Mutations in a minibinder against a DUF4254 domain-containing protein

The target was a DUF4254 domain-containing protein, possibly a single domain of it, with this sequence: MIITSSKILSIFSDFIKNPKGDRMSDDEVQRLVYLIVKANKILWDLEDSARLSELGDKHIAEAKRNIDIHNQQRNELIREIDTALARLLDVSRGTESSFYSESPGMIIDRLSIIFIKLSVVQKITSFIKEGSLKLEYIDKEKILEGQIESIGNFLDLYMERLLKKEVFFEIQQPVKIYNDIRVKEYIKLVNNQGK

Its site was mostly helical and mixed hydrophobic side chains with charged ones. The binder, 87 residues long, started as: MTLNELFENPEFKVAFRHQLNKLFGEGSFESIDDFEIFEEGDEVYFRTKDGKEYSFPADKFDEELLFFESPSILALIIKISVANARQ

All structures and effects came from computationally predicting and comparing complexes, and none was measured. Each mutant was made from the running best and judged against it.

A15Q, in the binder's second helix, was predicted to strengthen binding. Alanine had rested on target L52, and glutamine reached target L55 as well, perhaps covering this hydrophobic pair more fully. Nearby, binder R17 and H18 lost their polar bonds to target E54. The mutant became the running best.

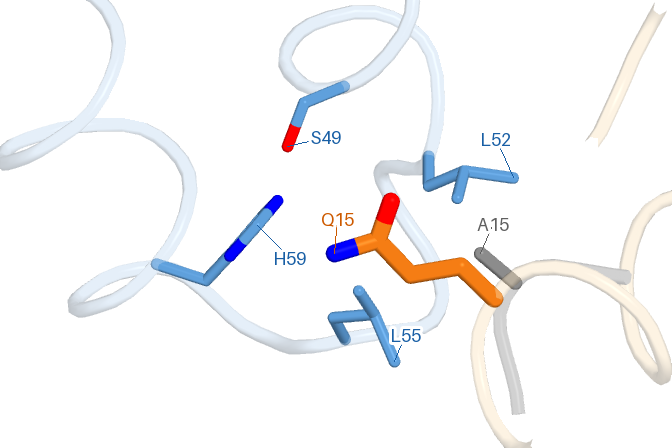
A15Q beside target S49, L52, L55 and H59, with the old side chain gray, the new one orange and target residues blue. These views use one predicted model apiece and draw its polar contacts as dashes; the text goes by what most predictions agree on, which may be fewer bonds.

H18G, K60Q and N84Q together gave a predicted gain. In the fourth helix, N84 had hydrogen-bonded to the backbone of target F127; the longer glutamine also bonded to the backbone of K129 and lay against I128. Binder G18 gave up most of the histidine's contact with target E54 and L55, while Q60 stayed on target F127 but lost a hydrogen bond to S126. The reach of Q84 may have outweighed these losses, though no mutant isolated it. All three were carried forward.

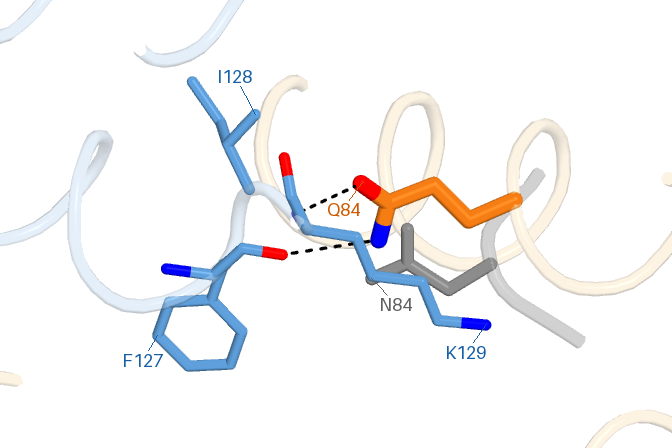
N84Q with target F127, I128 and K129.

With Q60N, E64T and I77L, predicted binding was reduced. Binder N60 still met target F127, and L77 extended from F127 to K123 and I124. In the third helix, however, E64 had lain against target I16 and K17, whereas threonine only grazed I16, which may have cost more than the leucine added. The running best stood.

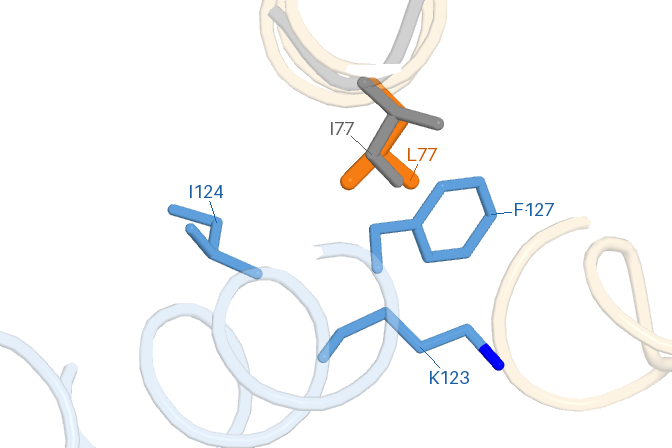
I77L with target K123, I124 and F127.

Q19Y, D62E and F67D produced a large predicted loss. The tyrosine added hydrogen bonds to target D48 and S49, and binder position 62 had no stable contact before or after. Binder F67 had packed against target N18 and P19, while aspartate formed a salt bridge with K20 instead. The new polar bonds apparently could not replace the aromatic ring, and the set was dropped.

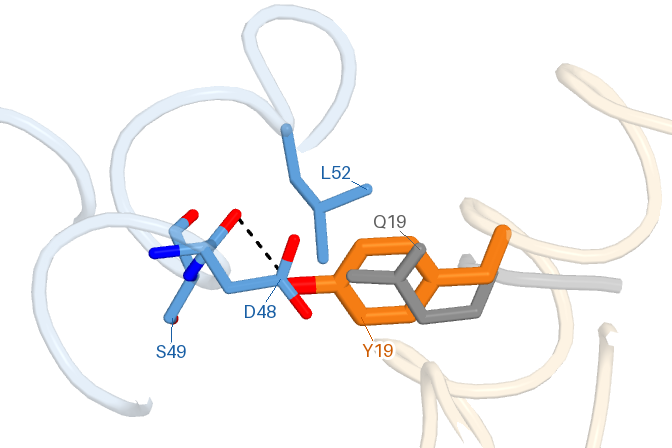
Q19Y with target D48, S49 and L52.

I37V, in the binder's first strand, was predicted to weaken binding greatly. Neither side chain had lasting contact with the target, and the small shifts elsewhere did not explain the result. The missing methyl group may have mattered to the binder's own fold. Isoleucine was retained.

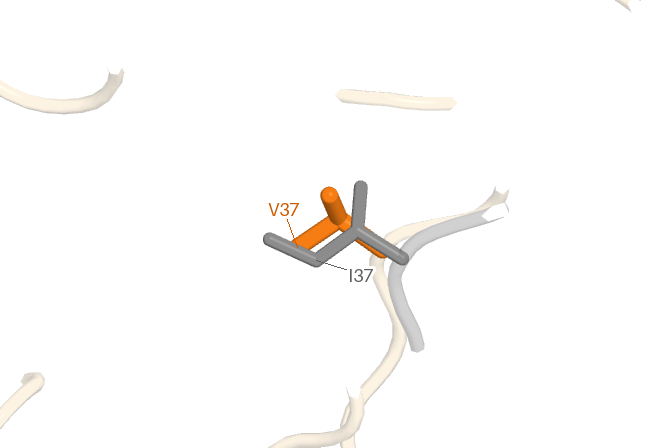
I37V, with no target residue near enough to draw.

The modelled interface improved with K13R, Q15A and S28T. Binder positions 13 and 28 made no steady target contact, and the restored A15 now touched target L52 and L55, where glutamine had by then held only L52. Elsewhere, binder Q19 gained a hydrogen bond to target E54 as binder R17 and N21 let go of it, and binder F67 settled against target F15 and I16. Since the opposite swap at position 15 had also been favored, the gain probably depended on the surrounding mutations. This became the running best.

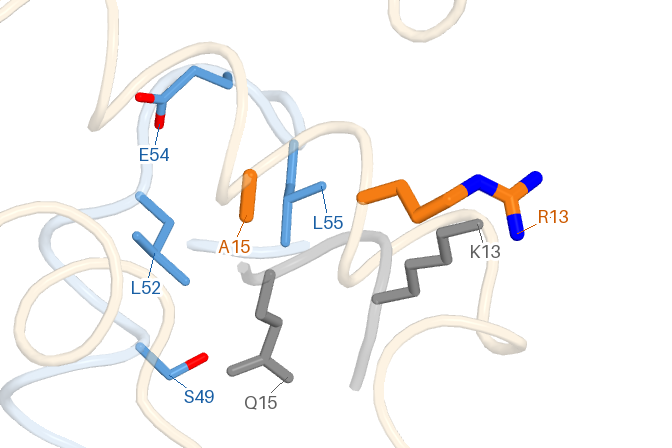
Q15A and K13R with target S49, L52, E54 and L55.

F61L, F67E and Q84N sharply reduced predicted binding. Binder F67 had nestled among target F15, I16, P19 and K41; glutamate kept only P19 of these and paired with K20. Binder L61 remained on target F127, and N84 kept the backbone hydrogen bonds but lost target I128. As with F67D, trading a ring for a charge was a plausible cause. None was kept.

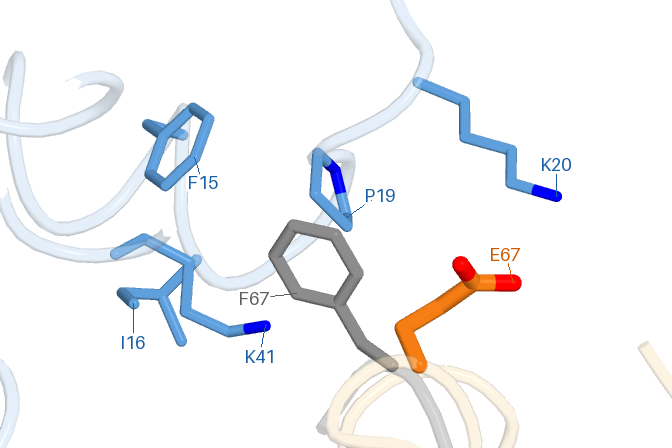
F67E with target F15, I16, P19, K20 and K41.

Under E64D, F67E and F68I, all in the third helix, the modelled interface deteriorated badly. The shorter D64 lost the salt bridge to target K123, and E67 again turned to target K20. Binder F68 had sat among target K41, W44, I116 and V120, but isoleucine found no stable partner, suggesting that this pocket needed size as well as hydrophobicity. The running best was unchanged.

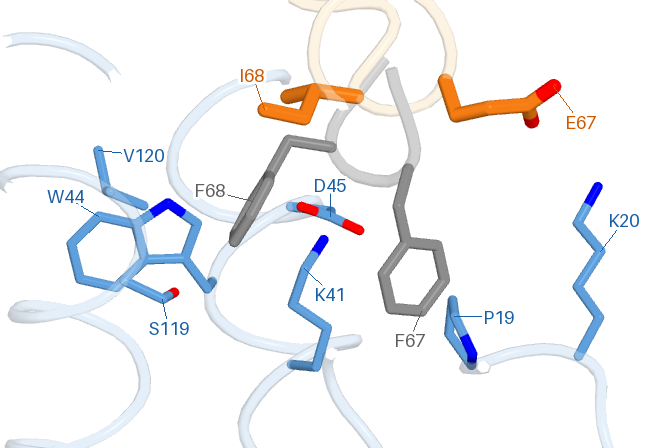
F67E and F68I with target P19, K20, K41, W44, D45, S119 and V120.

E64R, F67Y and Q84R brought a steep predicted loss and were discarded. The mutant could not be placed reliably on the target, so its contacts were unknown. Arginine at binder position 64 would have put a positive charge by target K123, the glutamate's former partner, and the tyrosine's hydroxyl may have fitted poorly where F67 had packed.

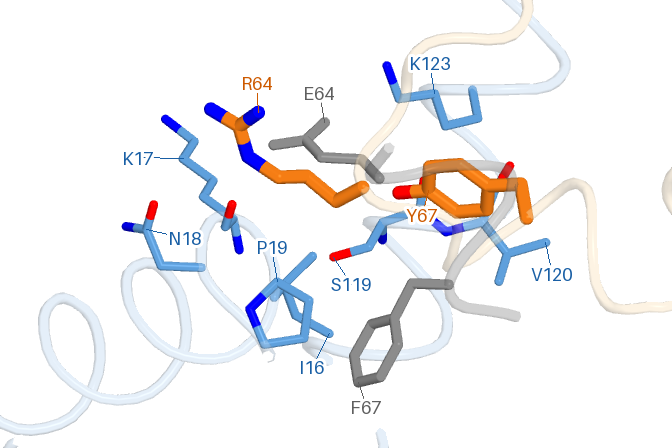
F67Y and E64R, laid onto the earlier design's pose, with target I16, K17, N18, P19, S119, V120 and K123.

G18V, I77V and I80Q were predicted to weaken binding severely, and no dependable arrangement of the complex emerged. In the running best, which stayed in place, G18 had only brushed target E54, I77 had leaned on target F127, and I80 had covered target I128 and L133. Shortening one isoleucine and making the other polar could have undone the fourth helix's hydrophobic face.

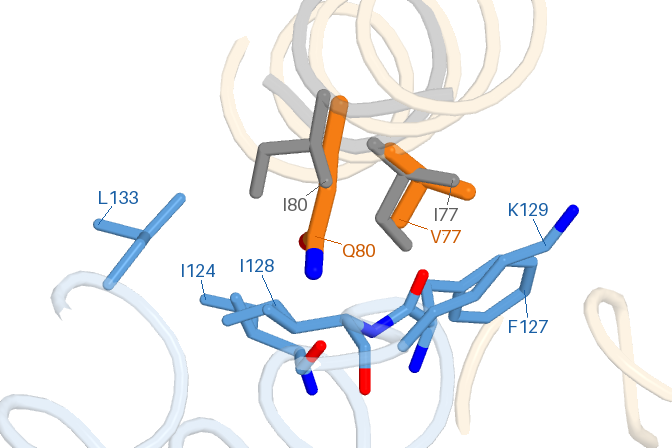
I80Q and I77V, laid onto the earlier design's pose, with target I124, F127, I128, K129 and L133.

For Q60F, F68N and S70N, predicted binding was much reduced. The binder's placement was uncertain, leaving only the old contacts as a guide: Q60 on target F127, F68 in its pocket, and S70 hydrogen-bonded to target D48. A small polar asparagine seemed a poor match for target W44, I116 and V120, although its share of the loss could not be separated. The mutant was set aside.

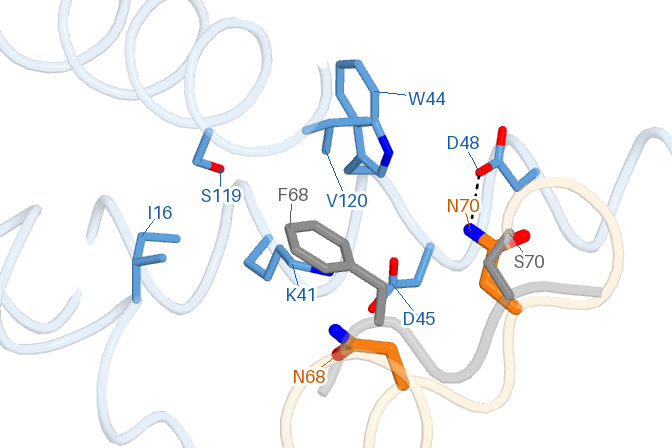
F68N and S70N with target I16, K41, W44, D45, D48, S119 and V120.

S70D alone caused a large predicted loss. The serine, in the loop just before the fourth helix, had hydrogen-bonded to target D48. Aspartate removed that bond and set one negative charge beside another, so repulsion probably compounded the loss of the hydroxyl. Serine stayed.

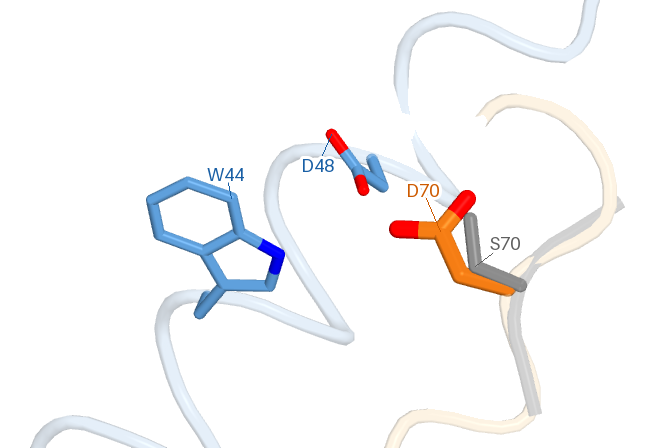
S70D with target W44 and D48.

With S72R, S81W and Q84I, the modelled interface deteriorated markedly. Binder R72 exchanged serine's hydrogen bond to target D48 for a salt bridge, but came close to the positive target R51. W81 gained packing against target F127, while I84, lacking an amide side chain, lost the hydrogen bonds to the backbone of target F127 and K129. Those lost bonds and the like charges may have outweighed the additions. The set was not adopted.

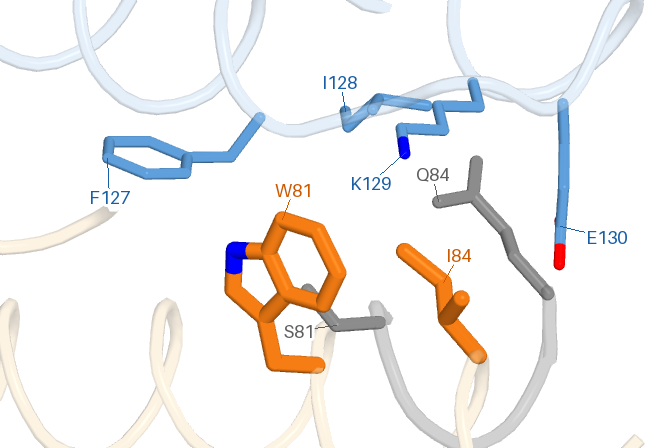
Q84I and S81W with target F127, I128, K129 and E130.

L65N, S70G and L76V were predicted to weaken binding substantially. Binder L65 had lain across target K123 and F127, and S70 had bonded to target D48; neither replacement held a steady contact, although V76 still met target I124. Binder D62 also lost its salt bridge to target K123. The loss plausibly came from releasing hydrophobic and polar anchors together, and the running best remained.

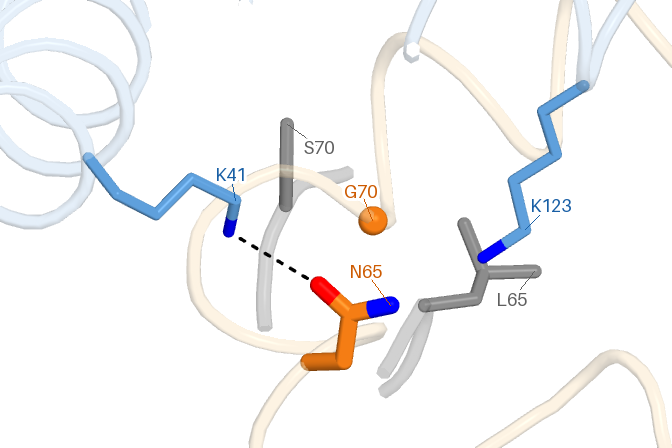
L65N and S70G, with the old binder laid onto the new pose, beside target K41 and K123.

F61L, E64T and S72A led to a heavy predicted loss and were not kept. Binder L61 still touched target F127, but T64 could not form glutamate's salt bridge with target K123, and A72 had no hydroxyl to offer target D48. With most packing preserved, the missing polar bonds were the likelier explanation.

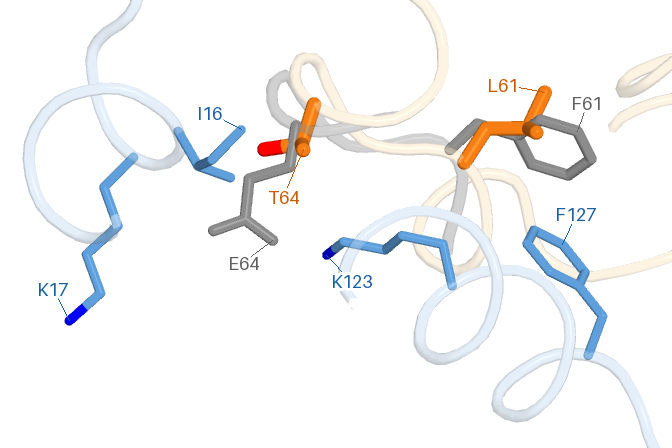
E64T and F61L with target I16, K17, K123 and F127.

The best design overall came from the K13R, Q15A and S28T mutant, and its predicted binding was greatly improved over the start. With position 15 back to alanine, it carried K13R, H18G, S28T, K60Q and N84Q: MTLNELFENPEFRVAFRGQLNKLFGEGTFESIDDFEIFEEGDEVYFRTKDGKEYSFPADQFDEELLFFESPSILALIIKISVAQARQ

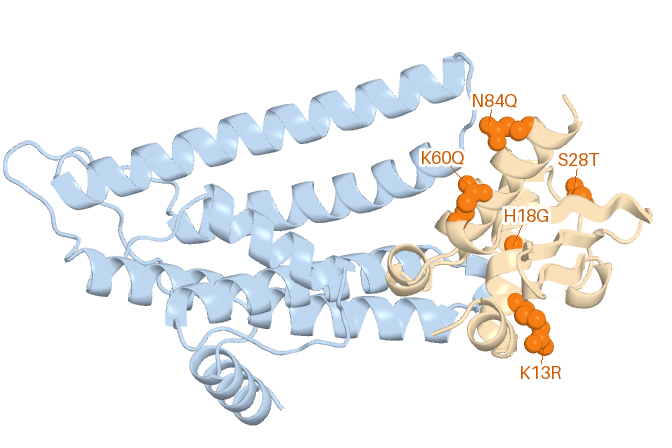
The final complex, with the target pale blue, the binder pale orange and side chains that differ from the start as orange spheres.

Taken together, the predictions favored phenylalanines at binder positions 67 and 68, facing the target surface formed by F15, I16, P19, K41, W44, I116 and V120. They also favored hydrophobic side chains at binder positions 61, 65, 73, 76, 77 and 80, along the target stretch from V120 to L133, with binder V14 and A15 against the target's L52 and L55 patch. The preferred polar groups were serine hydroxyls at binder 70 and 72 for target D48, acids at binder 62 and 64 for target K123, and glutamine at binder 84 for the backbone of target F127 and K129.

The predictions disfavored aspartate at binder 70 and valine at binder 37, each tested alone. Less certainly, because the mutations came in groups, they argued against acids at binder 67, smaller side chains at 64 and 68, and polar replacements at 65 and 80.